# Side-chain swaps in an antibody against an Omegavirus helix-turn-helix protein

This site posed a problem of mixed chemistry. Its helices placed glutamates and a lysine among nonpolar side chains, while an adjoining loop exposed a proline and bare backbone. A binder had to cover the nonpolar surface without stripping water from polar groups and leaving them unpaired.

The target was a helix-turn-helix DNA binding domain protein from Omegavirus: MSLTDRLAARRQYATLSNNGCATCKWLATRSNQERADIDAWIDAGLSLTPLHEECVAEGLPVGLSAFTGHVRKCHKR

The starting binder was an antibody Fv: VH: EVQLVESGGGLVQPGGSLRLSCAASGYSISNSIMNWVRQAPGKGLEWVGMIIPRSGITRYNQKFKDRFTISVDKSKNTLYLQMNSLRAEDTAVYYCARDTELDDVLVMAYWGQGTLVTVSS VL: DIQMTQSPSSLSASVGDRVTITCRASKTVFGFLAWYQQKPGKAPKLLIYSASNLQSGVPSRFSGSGSGTDFTLTISSLQPEDFATYYCQQFFGRPWTFGQGTKVEIK

In silico complex, binder last:
């Protein structure tokens, strides 16, 4: 089984286990403009560290590792 | 070992000012989010505010916004709370607390033992 | 602001009793709720995070449950060292807020 196949299987398991994405729940409480601004930052390829810090300042209760995981798994869905 | 030690509490007259310190050891303060929480005698806990030391971003419970200022000195690994225009109702034990990433959330897992501020004539 | 209301404000119980403390949020906090224990003259100690996850070093007689607005801390068999005040805290919406506390006294 190739590395590609093994990673695809791990991604599928992680997606099924991630029904409670904490960042997604928090983002649902933000305004449409705030979500659009966050999306634009990510789409511009800018560093996620300062974005995370600004979100934490606004109350995001999620650490950087989980925030980065949210961007990988959930952004543009 | 993570340790947080507050100091600078004491007796102060109404209208006075006081700066509290929270010396951190066992980690770099630049790698975490730091909070101040207070507790009036015989009362519950009240979040004062927070700082992100790497960027200097602060947020306050609006109750304290114009009187209290949170800052850090990264070279001393120390968090500060500057309190101005103190009132009797500011009498409390003041704690510093560090957010810790537990699983996917940030939560105040490490607390100092607190420093008492008494505001009276 | 999200208000956190604990019940009861105080209780007395015997060693070995099952103790239940409730916490209600005025708006959903999902699972972003913590429980702290505080003994007189000491700092709060984190017991439970994310509503039900036991912090390292906390005895298994402590458990938490609930989501949304209604949460419960349970001590399955009360011990003498559990004499303390317990606080819930939501960490979903700013400002972060605590319940008013529940004082547990041992008969």
């Amino acid at each position: 089984m190739s590395l590609t196949d093994r990673l695809a299987a791990r991604r599928q398991y992680a997606t099924l286990s991630n029904n409670g994405c904490a960042t997604c729940k928090w983002l649902a409480t933000r305004s449409n403009q705030e979500r659009a601004d966050i999306d634009a930052w990510i789409d511009a390829g800018l560093s996620l560290t300062p974005l995370h810090e600004e979100c934490v300042a606004e109350g995001l209760p999620v650490g950087l590792s989980a925030f980065t995981g949210h961007v990988r798994k959930c952004h543009k869905r | 070992e993570v340790q947080l030690v507050e100091s600078g509490g004491g007796l102060v007259q109404p209208g006075g000012s006081l700066r509290l310190s929270c010396a951190a050891s066992g980690y770099s303060i630049s790698n975490s989010i730091m909070n101040w929480v207070r507790q009036a005698p015989g009362k519950g806990l009240e979040w004062v505010g927070m700082i992100i030391p790497r960027s200097g971003i602060t947020r306050y419970n609006q109750k304290f916004k114009d009187r209290f200022t949170i800052s850090v000195d990264k070279s001393k690994n120390t968090l500060y709370l500057q309190m101005n225009s103190l009132r009797a109702e500011d009498t409390a034990v003041y704690y510093c607390a560090r957010d810790t990433e537990l699983d996917d959330v940030l939560v105040m897992a490490y607390w100092g033992q607190g420093t008492l501020v008494t505001v009276s004539s | 602001d999200i208000q956190m209301t604990q019940s009861p404000s105080s209780l007395s119980a015997s060693v070995g009793d099952r103790v239940t403390i409730t916490c209600r949020a005025s708006k959903t906090v999902f699972g972003f709720l913590a429980w702290y224990q505080q003994k007189p003259g000491k700092a709060p100690k984190l017991l439970i995070y994310s509503a039900s996850n036991l912090q390292s070093g906390v005895p298994s007689r402590f458990s938490g449950s609930g989501s949304g607005t209604d949460f419960t801390l349970t001590i399955s068999s009360l011990q003498p060292e559990d004499f303390a005040t317990y606080y819930c805290q939501q960490f979903f919406g700013r400002p972060w807020t605590f319940g008013q506390g529940t004082k547990v006294e041992i008969k």

HC and LC mark the antibody's heavy and light chains, each numbered sequentially, and residues without either label belong to the target. Each candidate was built from and compared with the parent sequence, the best design up to that point. All structures, gains, losses and neutral effects were estimated by computation, not measured.

## 1. HC Ile57→Val, LC Phe91→Arg and LC Phe92→Met

These three swaps ranked far worse than the starting sequence. LC Phe91 had rested against Pro61, which the arginine only grazed. LC Met92 preserved the contacts with Trp26 and Thr29, and HC position 57 stayed peripheral. Elsewhere, LC Arg94 gained a salt bridge to Glu58, but hydrogen bonds to Glu53 and Val56 disappeared. Replacing an aromatic ring with a charge beside proline was a plausible cause, though this was not isolated.

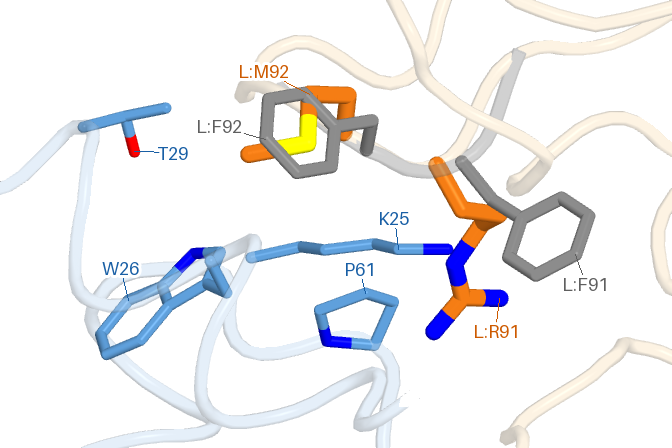
LC Phe91→Arg and LC Phe92→Met, with old side chains in gray, new ones in orange, and target Lys25, Trp26, Thr29 and Pro61 in blue. Throughout, dashed lines are the polar contacts of just the one model drawn; only those that persist from model to model count as bonds in the text.

## 2. HC Asp104→Gly

HC Asp104→Gly was predicted to boost binding. Both residues made the same backbone-to-backbone hydrogen bond from CDR-H3 to Gly63, so the contacts did not explain the gain. Glycine may have eased the loop's geometry or spared the cost of partly burying a carboxylate. The swap entered the parent sequence.

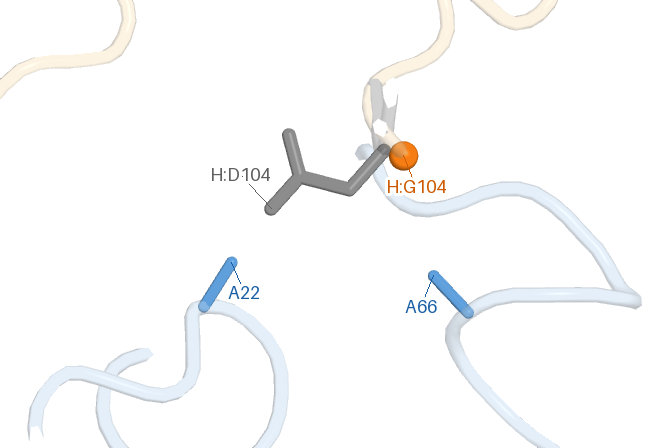
HC Asp104→Gly, shown with target Ala22 and Ala66.

## 3. LC Gly31→Glu

The calculation favored LC Gly31→Glu. The glycine in CDR-L1 had made no lasting contact, whereas glutamate reached Lys25 and formed a salt bridge. HC Leu106 also gained contact with Val56, while HC Arg59 and HC Glu101 lost hydrogen bonds to the target backbone. The new charge pair probably helped outweigh those losses, and this candidate became the parent sequence.

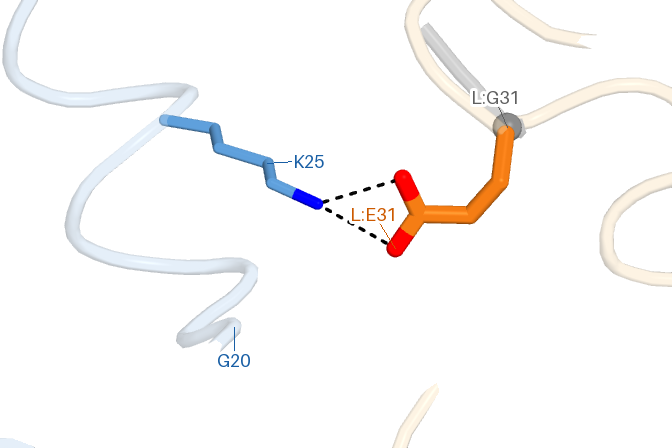
LC Gly31→Glu, shown with target Gly20 and Lys25.

## 4. HC Ile52→Leu, LC Phe30→Ile and LC Phe32→Pro

This combination brought a large predicted loss. HC Leu52 still lay against Glu53 and Val56, and LC Ile30 still met Lys25. However, LC Phe32 had spanned Ala22, Lys25 and Pro61, and proline reached only Pro61. Proline also restricts the backbone and may have distorted CDR-L1, although the other swaps could have contributed.

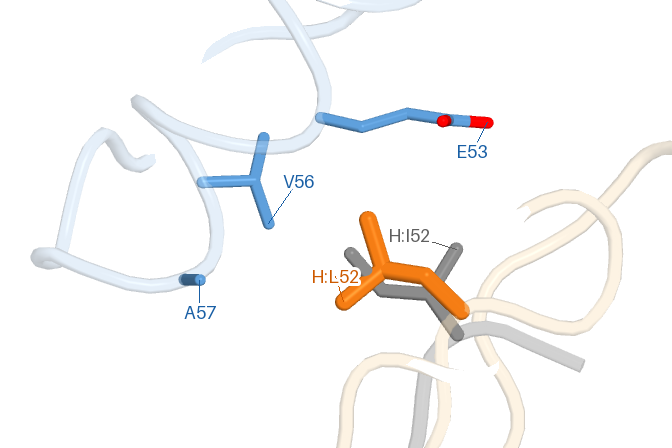
HC Ile52→Leu beside target Glu53, Val56 and Ala57.

## 5. HC Leu106→Lys

With HC Leu106→Lys, the candidate ranked worse. This CDR-H3 leucine had nestled against Val56, Pro61, Val62 and Gly63. Lysine kept the backbone hydrogen bond to Pro61 but gave up the packing against both Val56 and Pro61. A flexible, charged chain apparently suited this nonpolar patch less well than a branched hydrocarbon.

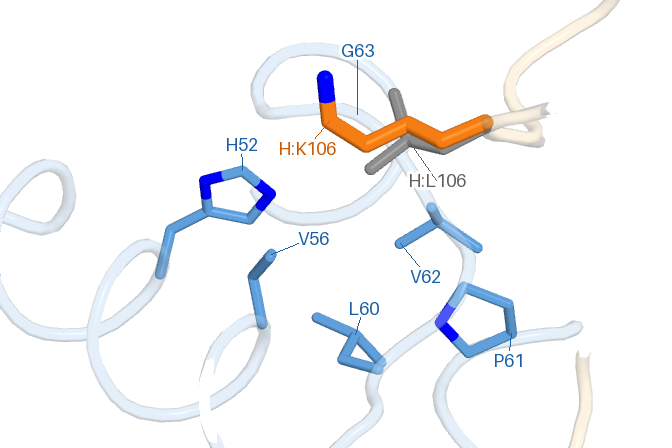
HC Leu106→Lys among target His52, Val56, Leu60, Pro61, Val62 and Gly63.

## 6. LC Phe32→Met

LC Phe32→Met left the ranking about where it was. Methionine covered Ala22, Lys25 and Pro61 as phenylalanine had, suggesting that nonpolar reach mattered more here than aromaticity. The parent sequence kept its phenylalanine.

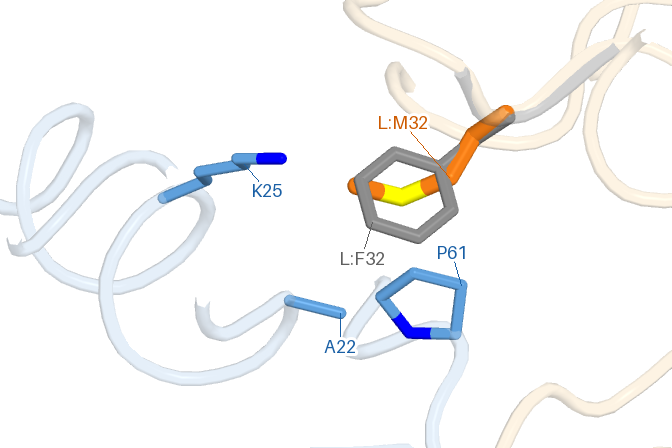
LC Phe32→Met near target Ala22, Lys25 and Pro61, with the old binder superimposed on the new pose.

## 7. LC Ser52→Asp

The predicted effect of LC Ser52→Asp was neutral. Neither residue at this CDR-L2 position made a persistent contact with the target, so the added charge presumably had little to act on. This candidate was not adopted.

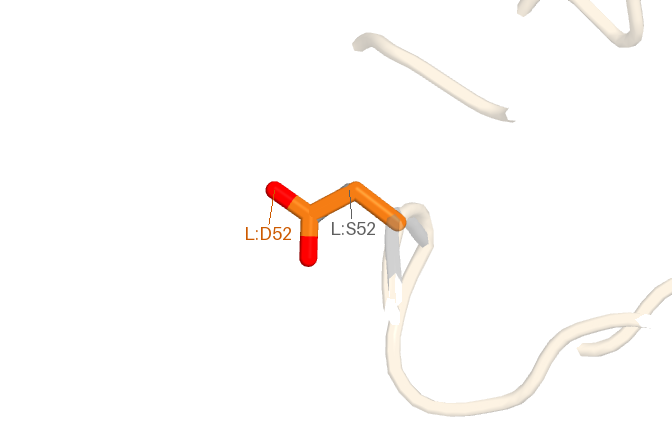
LC Ser52→Asp, with no target residue near enough to be drawn.

## 8. HC Val105→Ile

HC Val105→Ile ranked about level with the parent sequence. Valine had only brushed Pro61 and Val62, and isoleucine added an equally faint contact with Ala22. One extra carbon at this CDR-H3 position seemed to bury little additional surface, and valine stayed.

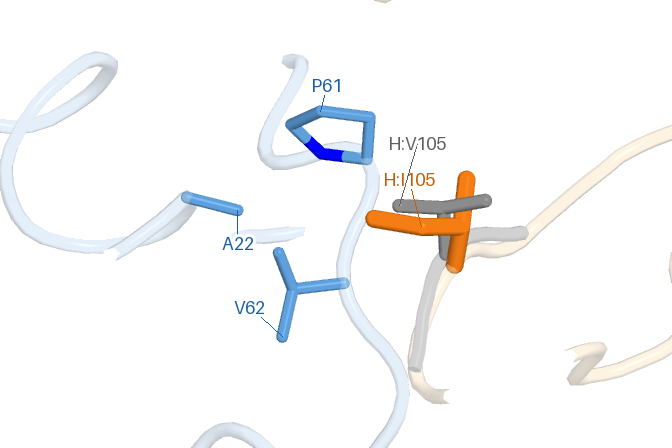
HC Val105→Ile near target Ala22, Pro61 and Val62.

## 9. LC Phe92→Val

The calculation was largely indifferent to LC Phe92→Val. The CDR-L3 phenylalanine had lain across Lys25, Trp26 and Thr29, while valine retained only Trp26. The salt bridge from HC Arg54 to Glu53 also disappeared. New packing by LC Phe30 against Thr29 and LC Glu31 against Lys25 may have compensated. The parent sequence was unchanged.

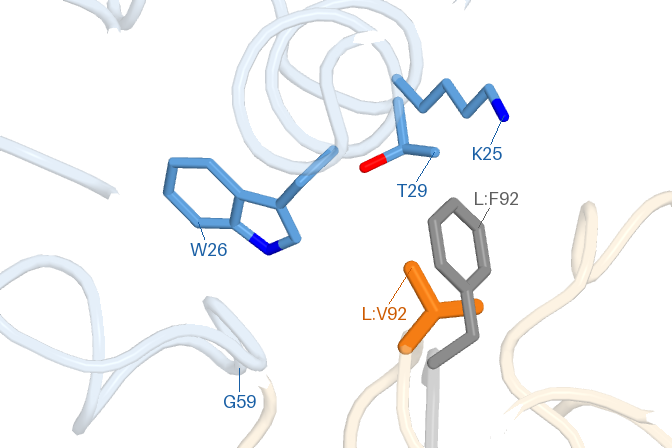
LC Phe92→Val beside target Lys25, Trp26, Thr29 and Gly59.

## 10. HC Ile57→Val, LC Phe30→Pro and LC Phe32→Pro

Together, these swaps were predicted to diminish binding sharply. LC Pro30 scarcely reached Lys25, where phenylalanine had packed, and LC Pro32 kept Pro61 but lost Ala22 and Lys25. HC Val57 remained marginal. The two prolines likely cost CDR-L1 both surface and shape, but their separate effects were unknown.

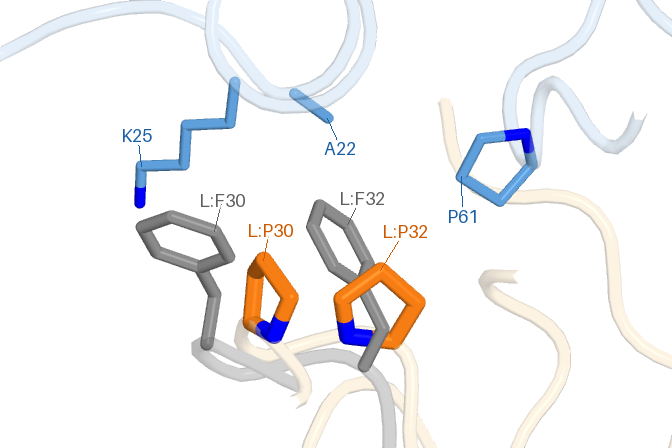
LC Phe30→Pro and LC Phe32→Pro with target Ala22, Lys25 and Pro61.

## 11. HC Ile52→Leu, HC Arg59→Ile and HC Glu101→Phe

This candidate was strongly disfavored by the calculation. Each swap removed an interaction: HC Leu52 lost Val56, HC Ile59 could not replace the arginine's salt bridge to Glu58, and HC Phe101 lacked the glutamate's hydrogen bond to Ser65. Their packing against Glu53, Ala57 and Gly63, respectively, survived. Nonpolar bulk appeared to be a poor substitute for paired polar groups, though no single swap could be blamed.

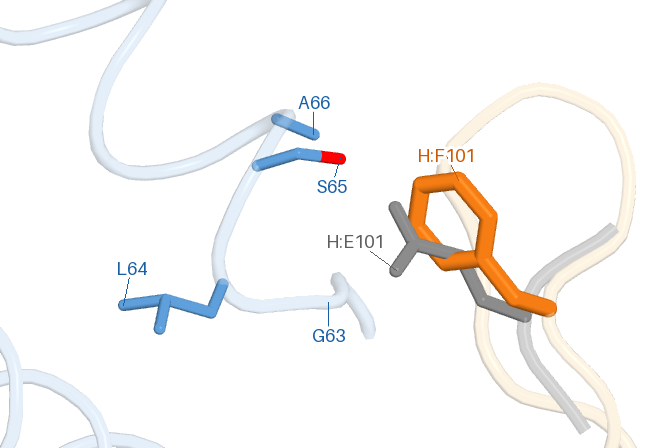
HC Glu101→Phe beside target Gly63, Leu64, Ser65 and Ala66.

## 12. HC Pro53→Val, HC Glu101→Asp and LC Ser52→Asp

This combination brought a predicted gain. The contacts offered no clear reason. HC position 53 and LC position 52 had no stable target contact before or after, and the shorter HC Asp101 lost the Ser65 hydrogen bond, only skimming Gly63 and Leu64. HC Ile52 gained contact with Ala57, while HC Ile33 lost Val56.

Removing proline may have let CDR-H2 settle differently. LC Ser52→Asp had been neutral alone, which pointed toward the HC swaps without distinguishing them. All three were carried into the parent sequence.

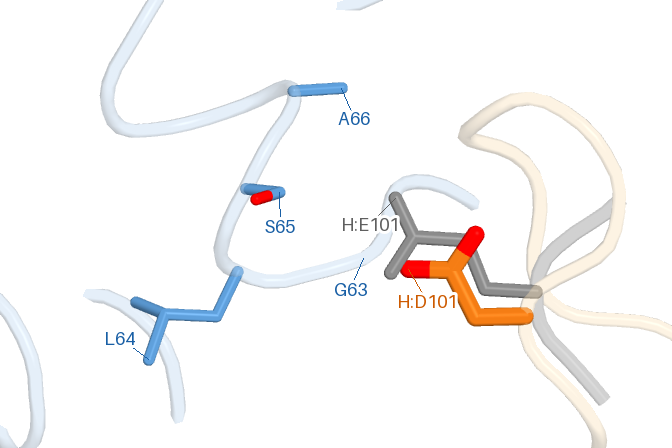
HC Glu101→Asp beside target Gly63, Leu64, Ser65 and Ala66.

## 13. HC Ile57→Arg

HC Ile57→Arg made no appreciable difference to the ranking. Isoleucine had made only glancing contacts with Glu53, Glu54 and Ala57, whereas arginine formed a salt bridge with Glu54 and leaned on Ala57. The cost of desolvating and ordering a long side chain may have cancelled the benefit. The swap was not kept.

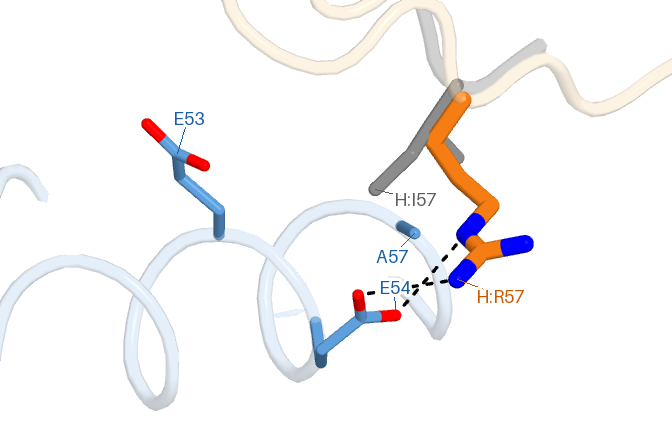
HC Ile57→Arg near target Glu53, Glu54 and Ala57.

## 14. HC Ser55→Asp, HC Ile57→Pro and LC Phe91→Val

The candidate carrying these swaps ranked worse. HC Ser55 had been in light contact with Glu53, and aspartate pressed a like charge against it. HC Pro57 only grazed Glu54, and LC Val91 lost the ring's close fit against Pro61. Charge repulsion, a constrained loop and lost packing were all possible contributors.

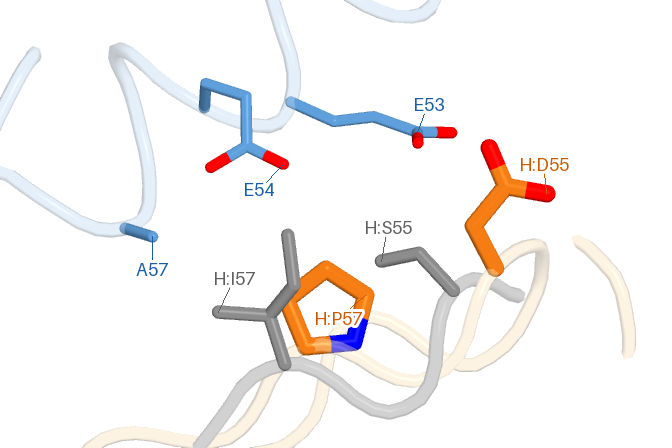
HC Ser55→Asp and HC Ile57→Pro with target Glu53, Glu54 and Ala57.

## 15. HC Leu106→Trp

HC Leu106→Trp was predicted to diminish binding. Tryptophan preserved the contacts from Pro61 to Gly63 and added a hydrogen bond to the Val62 backbone, but it lost Val56. Lysine had lost that contact too, suggesting that leucine's advantage lay in fitting against both helix and loop.

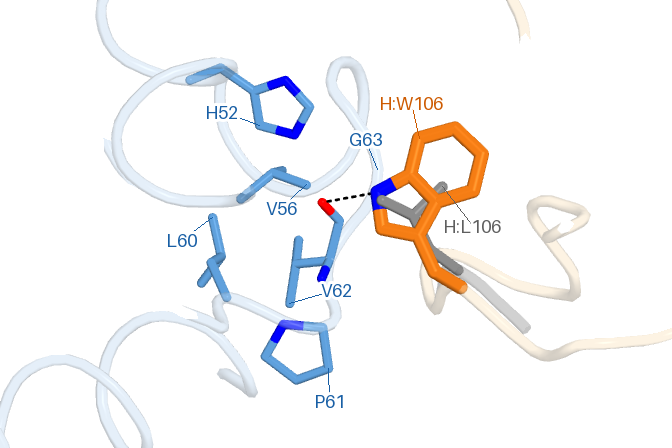
HC Leu106→Trp among target His52, Val56, Leu60, Pro61, Val62 and Gly63.

## The resulting design

The best design overall was candidate 12: VH: EVQLVESGGGLVQPGGSLRLSCAASGYSISNSIMNWVRQAPGKGLEWVGMIIVRSGITRYNQKFKDRFTISVDKSKNTLYLQMNSLRAEDTAVYYCARDTDLDGVLVMAYWGQGTLVTVSS VL: DIQMTQSPSSLSASVGDRVTITCRASKTVFEFLAWYQQKPGKAPKLLIYSADNLQSGVPSRFSGSGSGTDFTLTISSLQPEDFATYYCQQFFGRPWTFGQGTKVEIK

It carried HC Pro53→Val, HC Glu101→Asp, HC Asp104→Gly, LC Gly31→Glu and LC Ser52→Asp. It ranked far better than the start, and its interface was predicted with confidence.

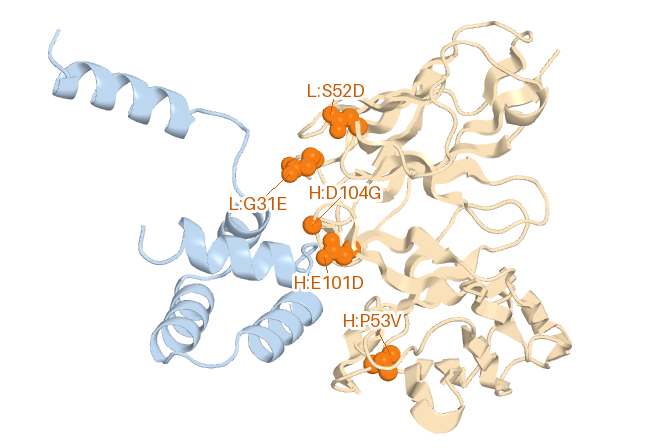
The final complex, with the target in pale blue, the binder in pale orange, and side chains that differ from the start as orange spheres.

## What this target wanted from a binder

The predictions favored nonpolar cover around Val56 and Pro61: leucine at HC 106, a sizeable nonpolar side chain at LC 32 and, judging only from combined swaps, phenylalanine at LC 91 and isoleucine at HC 52. LC 92 tolerated the smaller valine. Backbone hydrogen bonds from HC 104 and HC 106 held the target loop, with glycine preferred to aspartate at HC 104, while LC Arg94 bonded to the backbone of Val56 and Ala57.

Around this center, the favored design paired opposite charges: LC Glu31 with Lys25, HC Arg54 with Glu53, and HC Arg59 with Glu58. A further salt bridge from HC 57 brought no predicted gain.

The calculation disfavored lysine or tryptophan at HC 106. It also disfavored combinations that put proline into CDR-L1, removed the LC Phe91 ring, set an acid beside Glu53, or replaced paired polar side chains with nonpolar ones.